Designing a nanobody against a DUF365 domain-containing protein

The target, a DUF365 domain-containing protein from Methanosarcinales: MTLSSPFAVIYPLPSHLASRILNGKKSVFVKYPTHETISPKLASCKKLLFYISSSNKEIAGEADIVSIKLMILSDGVSEYGNRLFLTGDELREYSGGRDNKKMMVFVLGEIAKYPEAKCLGRGITMVGEYMSKEEYDDLVGDLI

The starting nanobody, numbered sequentially along the chain: EVQLVESGGGLVQAGGSLRLSCVASGITLSGLTLAWYRQPPGNERDWVATILDDETVYADSVKGRFTVSRDNAKNTLYLQMNSLEPEDTATYYCWDYNNRIWGQGTLVTVSS

The predicted pose of the binder on its target:
Amino acid sequence: MTLSSPFAVIYPLPSHLASRILNGKKSVFVKYPTHETISPKLASCKKLLFYISSSNKEIAGEADIVSIKLMILSDGVSEYGNRLFLTGDELREYSGGRDNKKMMVFVLGEIAKYPEAKCLGRGITMVGEYMSKEEYDDLVGDLI
Amino acid sequence: EVQLVESGGGLVQAGGSLRLSCVASGITLSGLTLAWYRQPPGNERDWVATILDDETVYADSVKGRFTVSRDNAKNTLYLQMNSLEPEDTATYYCWDYNNRIWGQGTLVTVSS
């Protein structure tokens, strides 16, 4: 018997960075993983949900995960350019000397900001959290 | 220099089984995130299954029928396909997420 696959992954972002994606200006999200790998659970996810890194415990929107790739910073900049949610300078600062380590690159589609943020009711750490289809439907179901 | 080569495809009757192999050269598969994808004729590539170490996840359309596994000593990724259906007809590709390498593909045809 295989492990149950999640439907969505939730990652925290500061409000101003989440805005760049949810307002439709940016469509490529990146994150340095603990190891240079993509877990099978993450690879199975259909949705990325954006948790605002405030005490509100709220999710402001979602996107479809079109693909997840592992690549170094320079390849990400070369391939995606101004679609990246961070500028080149911001990405180099975020890398913190990890420029030659592979980051996860999420290509996003069907980006949707919720008319009202959804209360998750619990905090999310920077490693993120998986969500089942049932939990996703309970959270955002008919409201989208 | 670095290659993934699929084999084991062919023509099979509905309800039959095949085992696909993906042999790596120039890289070691241990510790990598690996997947099988398939491309039905005239369609886009669809995800089938992903494996990292002991952890596996499957597309809903293949759960219970397909099993992905890895033999590190042979540097080979496998896809065991049972209870094949005509809609499983596709070219099957292995994918290395870490190095972003596709195999060349192996064709599976399932006749009714």
């Amino acid at each position: 018997m295989t492990l149950s696959s999640p439907f969505a992954v939730i990652y925290p972002l500061p409000s101003h960075l989440a805005s760049r994606i949810l307002n439709g200006k940016k469509s490529v999200f990146v994150k340095y993983p603990t190891h240079e790998t993509i877990s099978p659970k993450l690879a199975s996810c259909k949705k990325l949900l954006f948790y605002i890194s405030s005490s509100n415990k709220e999710i402001a929107g979602e996107a479809d995960i079109v693909s997840i790739k592992l690549m170094i910073l320079s390849d990400g900049v070369s391939e995606y350019g101004n679609r990246l949610f961070l500028t080149g300078d911001e990405l180099r600062e975020y890398s913190g000397g990890r420029d030659n380590k592979k980051m996860m690159v999420f290509v996003l589609g069907e980006i949707a900001k919720y008319p009202e943020a959804k209360c998750l009711g619990r905090g999310i750490t920077m490693v993120g959290e998986y969500m089942s289809k049932e939990e996703y439907d309970d959270l955002v179901g008919d409201l989208i | 220099e670095v290659q993934l080569v699929e084999s084991g495809g062919g023509l099979v009757q509905a309800g039959g089984s095949l085992r696909l192999s993906c042999v790596a050269s120039g890289i070691t598969l241990s510790g990598l995130t690996l997947a099988w994808y398939r491309q039905p004729p005239g369609n886009e590539r669809d995800w089938v299954a992903t494996i990292l170490d002991d952890e596996t996840v499957y597309a809903d359309s293949v759960k219970g029928r397909f099993t992905v596994s890895r033999d590190n000593a042979k540097n080979t990724l496998y896809l065991q396909m049972n209870s094949l259906e005509p809609e499983d007809t596709a070219t099957y590709y292995c994918w290395d997420y870490n190095n972003r390498i596709w195999g060349q593909g192996t064709l599976v045809t399932v006749s009714s």

All structures and binding outcomes here are computed predictions, not measurements.

Problem: How does the starting design respond to L52Q in CDR2 and R100N in CDR3?

Solution: The pair is predicted to be severely damaging, with no reliable pose. Leu52 had packed against target Thr37 and Pro40, while Arg100 touched target Lys69 and Met71, hydrogen-bonded to the Leu70 backbone and formed a salt bridge with Glu79. Either substitution could be responsible.

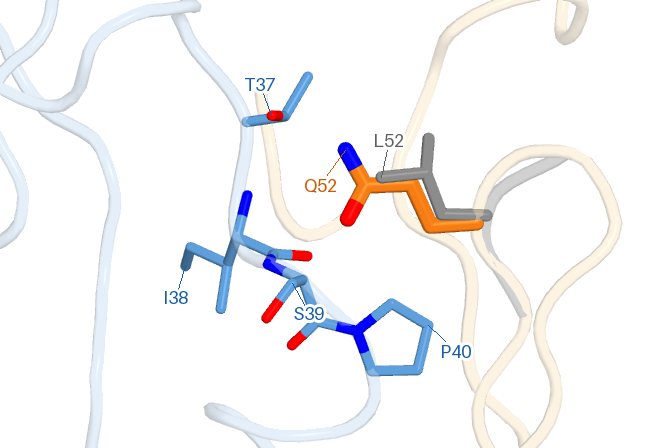
L52Q overlaid on the earlier pose near Thr37 and Pro40, with the old side chain gray, the new one orange and target residues blue. In every panel, a dashed line is a polar contact in that particular model; the description keeps to bonds found in a majority of the models.

Problem: What about T33V in CDR1 with N98V in CDR3?

Solution: This candidate is predicted to be highly damaging, and its placement is uncertain. Thr33 and Asn98 had hydrogen-bonded to the target backbone at Ile38 and Glu36, respectively. Valine side chains cannot make such bonds, which may be the cost.

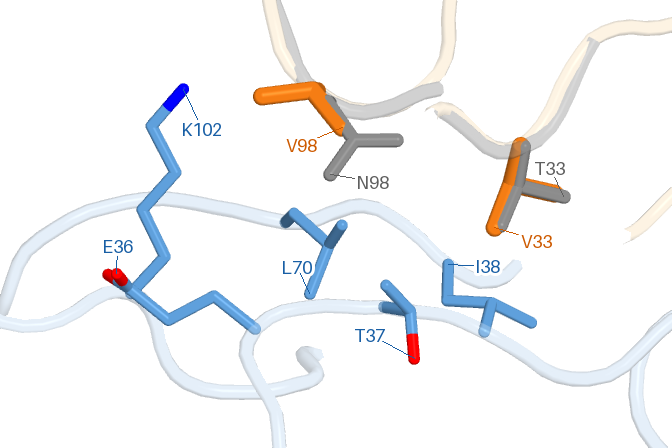
T33V and N98V overlaid on the earlier pose near Glu36, Ile38 and Leu70.

Problem: What does Y58I do in CDR2?

Solution: It is predicted to be advantageous. Tyr58 had no consistent target contact, and Ile58 only grazes target Thr2 and Ser5. The benefit seems indirect: binder Thr56 gains backbone hydrogen bonds with target Met1 and Leu3, plus a bond to Thr2, although binder Glu55 leaves target Pro40. This becomes the best design so far.

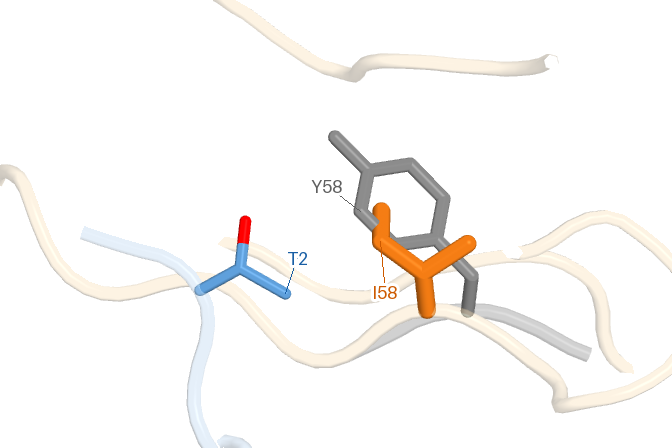
Y58I beside target Thr2.

Problem: How do T50V and T56I, both in CDR2, fare on top of Y58I?

Solution: Together they are predicted to be strongly advantageous, and both are kept. Like threonine, Val50 packs against target Pro40 and Ala43, but its methyl plausibly suits these nonpolar neighbors better than a hydroxyl. Ile56 gives up threonine's side-chain hydrogen bonds while keeping the backbone pairing with target Met1 and Leu3. Binder Asp46 gains a salt bridge to target Lys46, and Glu55 returns to target Pro40, while Leu52 loses target Thr37. The credit cannot be divided between the substitutions.

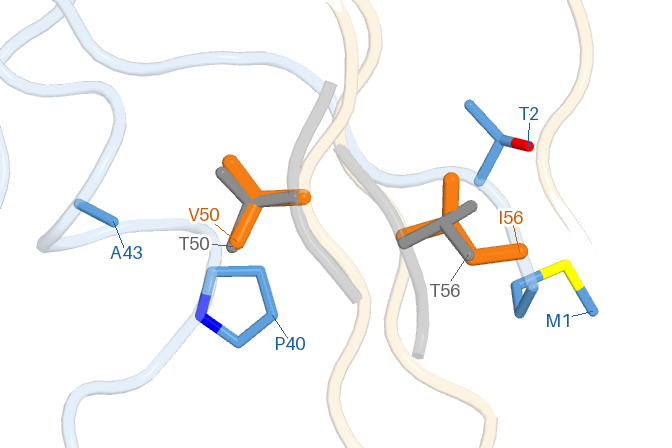
T50V and T56I with target Met1, Thr2, Pro40 and Ala43.

Problem: What happens with V50M?

Solution: The change is predicted to be very damaging, and no dependable pose emerges. Methionine is also nonpolar, but is probably too long for the space valine fills against target Pro40 and Ala43.

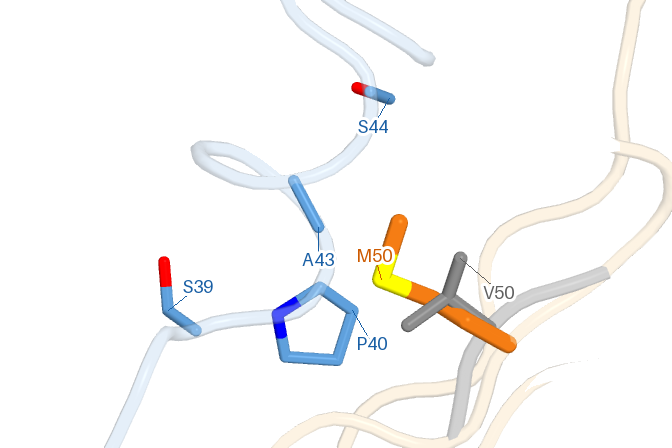
V50M overlaid on the earlier pose near Pro40 and Ala43.

Problem: What is the effect of R100G in CDR3?

Solution: Glycine is predicted to be advantageous. Arginine's contacts disappear, including the salt bridge to target Glu79, and Gly100 merely brushes target Lys69. Binder Asn98 also loses its bond to target Glu36. In exchange, binder Trp95 packs against target Lys69, and Tyr97 pairs backbones with target Leu70. Removing the side chain may let the loop settle against this strand. R100G joins Y58I, T50V and T56I in the best design so far.

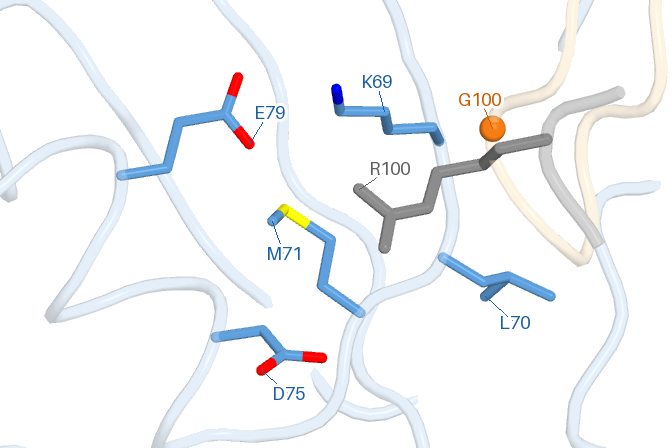
R100G with target Lys69, Leu70, Met71 and Glu79.

Problem: How does D54P in CDR2 combine with N99R in CDR3?

Solution: The combination is predicted to be severely damaging, leaving the pose unresolved. Asp54 had a backbone hydrogen bond with target Met1, and Asn99 bonded to target Lys102. Proline restricts the backbone and lacks an amide hydrogen, while arginine brings positive charge toward a lysine. Either could hurt.

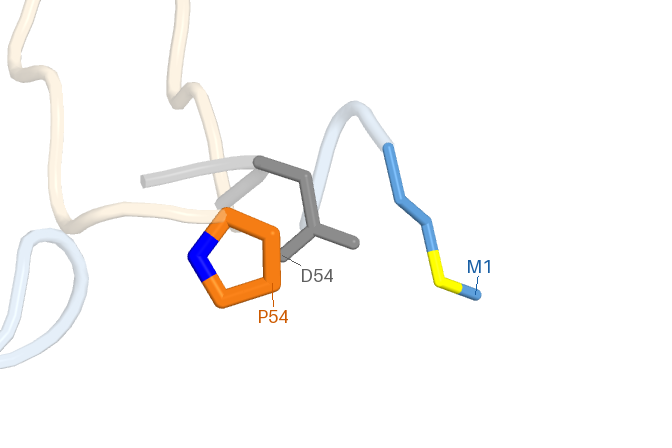
D54P overlaid on the earlier pose near Met1.

Problem: What does Y97R do in CDR3?

Solution: Arginine is predicted to be highly damaging, with no convincing placement. Tyr97 had packed against target Ile38 and Ala43, a nonpolar patch that probably suits a ring better than a flexible, charged chain.

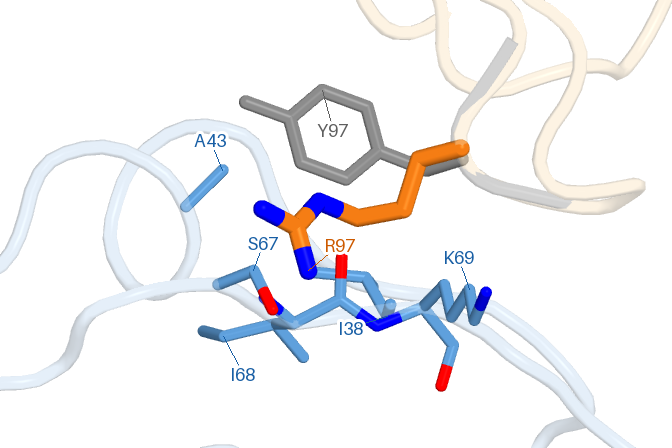
Y97R overlaid on the earlier pose near Ile38 and Ala43.

Problem: What follows from V57A in CDR2 with G100A in CDR3?

Solution: These substitutions are predicted to be strongly damaging. Val57 touched target Leu3 and Pro40, whereas alanine reaches only Pro40. Ala100 grazes target Leu70 instead of Lys69, and binder Asn98 regains its bond to target Glu36. Lost nonpolar packing or a stiffer CDR3 could explain the decline.

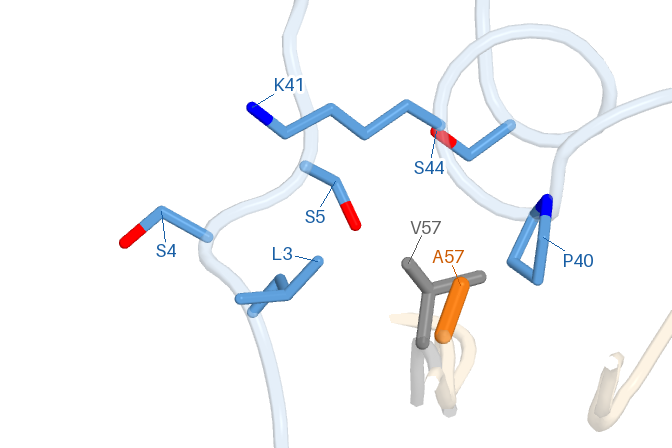
V57A with target Leu3 and Pro40.

Problem: How does D54S fare?

Solution: Serine is predicted to be very damaging. The backbone bond to target Met1 disappears, as do the contacts of binder Val57 with target Leu3 and binder Asn99 with target Lys102. Aspartate may help hold CDR2 in shape.

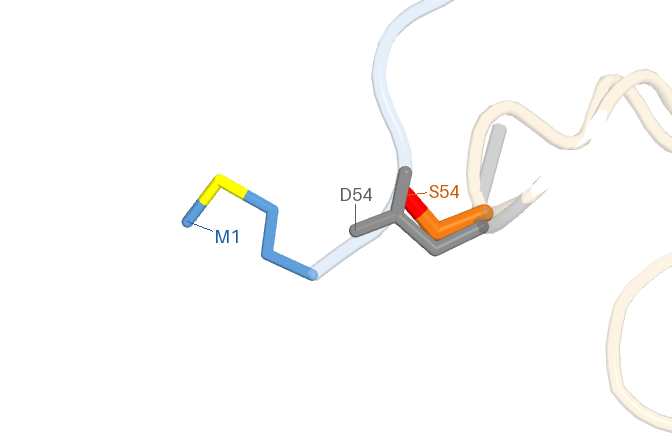
D54S beside target Met1.

Problem: What if the reversion V50T accompanies Y97W?

Solution: This pairing is predicted to be severely damaging. Thr50 still touches target Pro40 and Ala43. Trp97 keeps target Ile38 and Ala43 and adds Ile68, but loses the backbone bond to Leu70. Binder Thr33 and Asn98 gain bonds to target Thr37, yet the Asp46 salt bridge and the packing against target Leu3 by Val57 and Lys69 by Trp95 all go.

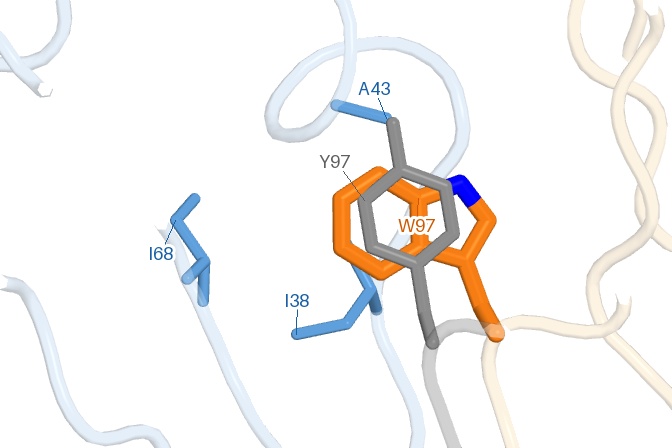
Y97W with target Ile38, Ala43 and Ile68.

Problem: What does G100F do?

Solution: Phenylalanine is predicted to be highly damaging, and the pose becomes unreliable. Glycine hardly touched target Lys69, so a bulky ring may obstruct the loop's approach to that strand or alter its shape.

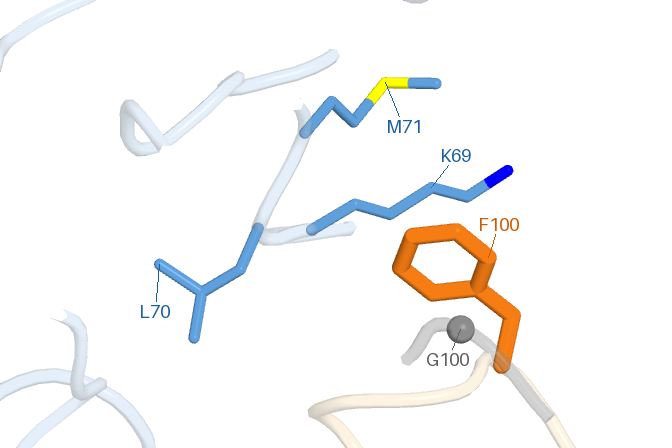
G100F with target Lys69, Leu70 and Met71.

Problem: How do L52G and N99Y behave together?

Solution: They are predicted to be strongly damaging. Leucine's packing on target Pro40 and asparagine's hydrogen bond to target Lys102 both dwindle to glancing contacts. Binder Ile56 picks up target Thr2, and Val57 trades target Leu3 for Ser44, apparently poor compensation.

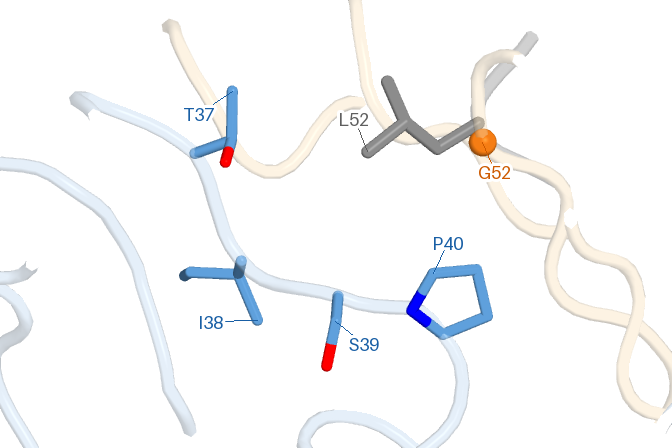
L52G with target Thr37 and Pro40.

Problem: What about N98W in CDR3?

Solution: Tryptophan is predicted to be very damaging, without a trustworthy pose. Asn98 had rested against target Leu70, its backbone bonded to target Lys102. The much larger side chain probably does not fit there.

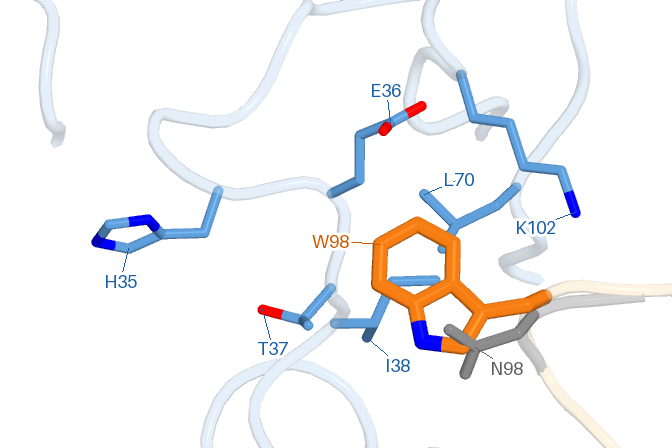
N98W overlaid on the earlier pose near Glu36, Leu70 and Lys102.

Problem: What results from D54F with N98M?

Solution: The candidate is predicted to be severely damaging and has no clear pose. Two compact polar residues, bonded through their backbones to target Met1 and Lys102, become larger and nonpolar. Their separate effects are unknown.

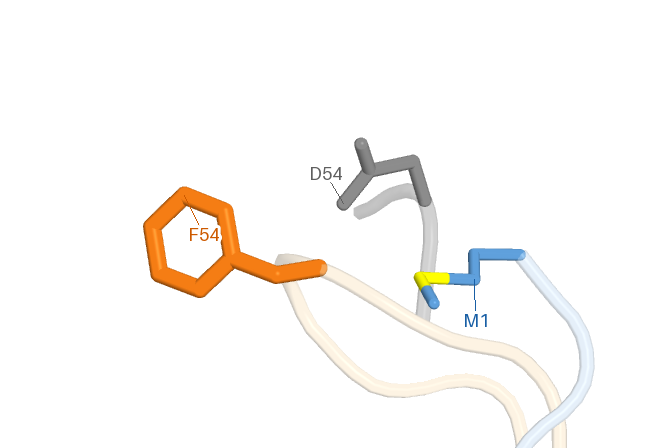
D54F overlaid on the earlier pose near Met1.

Problem: How does L52V combine with Y97W?

Solution: This too is predicted to be highly damaging, with uncertain placement. Valine shortens the side chain that met target Pro40, while tryptophan enlarges the one against target Ile38 and Ala43. Either might disturb the fit.

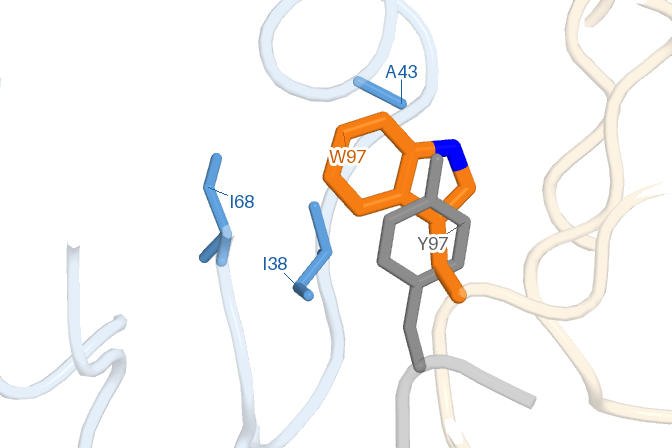
Y97W with target Ile38, Ala43 and Ile68.

Problem: What does D54Y do?

Solution: Tyrosine is predicted to be strongly damaging, and no reliable pose forms. Asp54 met target Met1 only through its backbone, so contacts alone do not explain this. As with serine, the loop may miss aspartate's influence on its shape.

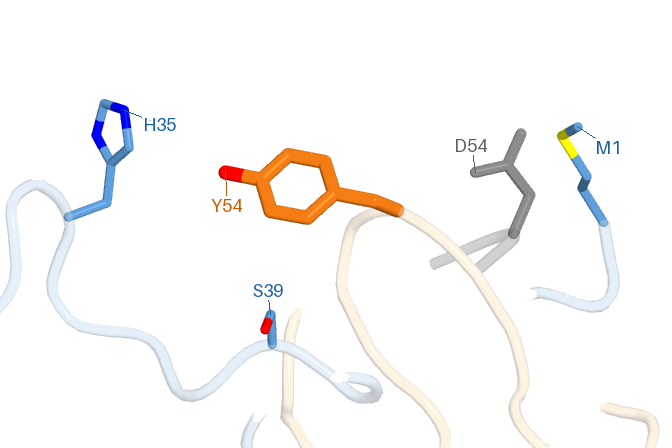
D54Y overlaid on the earlier pose near Met1, His35 and Ser39.

Problem: How does Y97W fare alone?

Solution: By itself, it is predicted to be very damaging. Trp97 again adds target Ile68 but loses the backbone bond to Leu70. Binder Val57, Trp95 and Asn98 lose their packing against target Leu3, Lys69 and Leu70, respectively. The larger ring seems to gain one contact by displacing others.

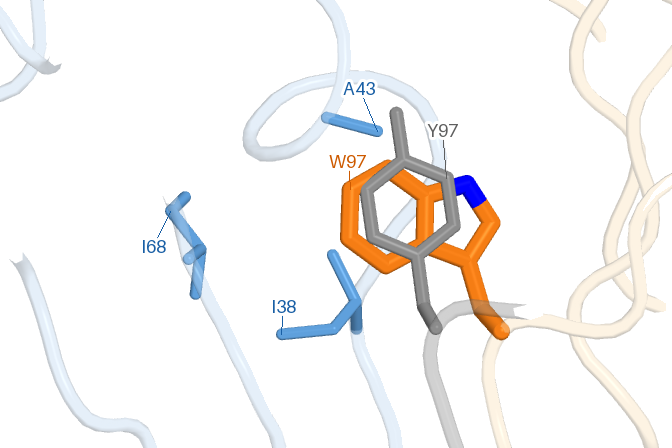
Y97W with target Ile38, Ala43 and Ile68.

The best design overall carries T50V, T56I, Y58I and R100G. It is predicted to be a large improvement on the start, with a confidently modelled interface.

Its sequence: EVQLVESGGGLVQAGGSLRLSCVASGITLSGLTLAWYRQPPGNERDWVAVILDDEIVIADSVKGRFTVSRDNAKNTLYLQMNSLEPEDTATYYCWDYNNGIWGQGTLVTVSS

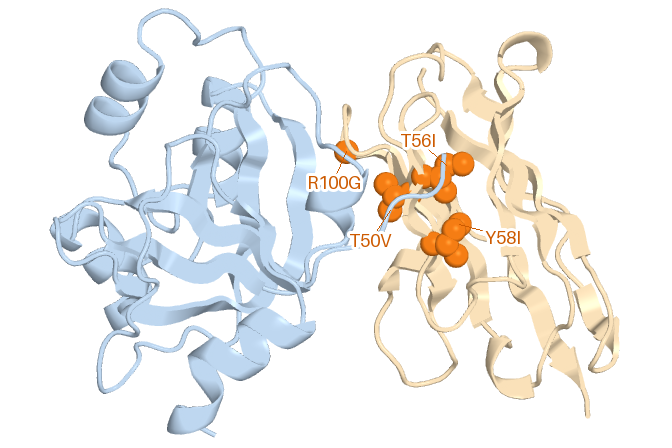
The final complex, with the target pale blue, the binder pale orange and side chains that differ from the start as orange spheres.

The predictions favor a binder that covers the target's Ile38, Pro40 and Ala43 with closely fitted side chains: valine at 50, leucine at 52, valine at 57 and tyrosine at 97, with Thr33 bonded to the target's Ile38 backbone. They also favor backbone pairing on both flanks. Binder Asp54 and Ile56 meet target Met1 and Leu3, apparently helped by isoleucine at 58, while Tyr97 meets target Leu70, apparently helped by glycine at 100. Compact, polar Asn98 and Asn99 engage target Lys102, and framework Asp46, Trp47 and nearby Trp95 meet target Lys46, Ser44 and Lys69.

The predictions argue against extra bulk at 50, 97, 98 or 100, arginine at 97, and replacing Asp54. The preferences at 33, 52, 56, 57 and 99 are less certain, because those positions change only alongside others.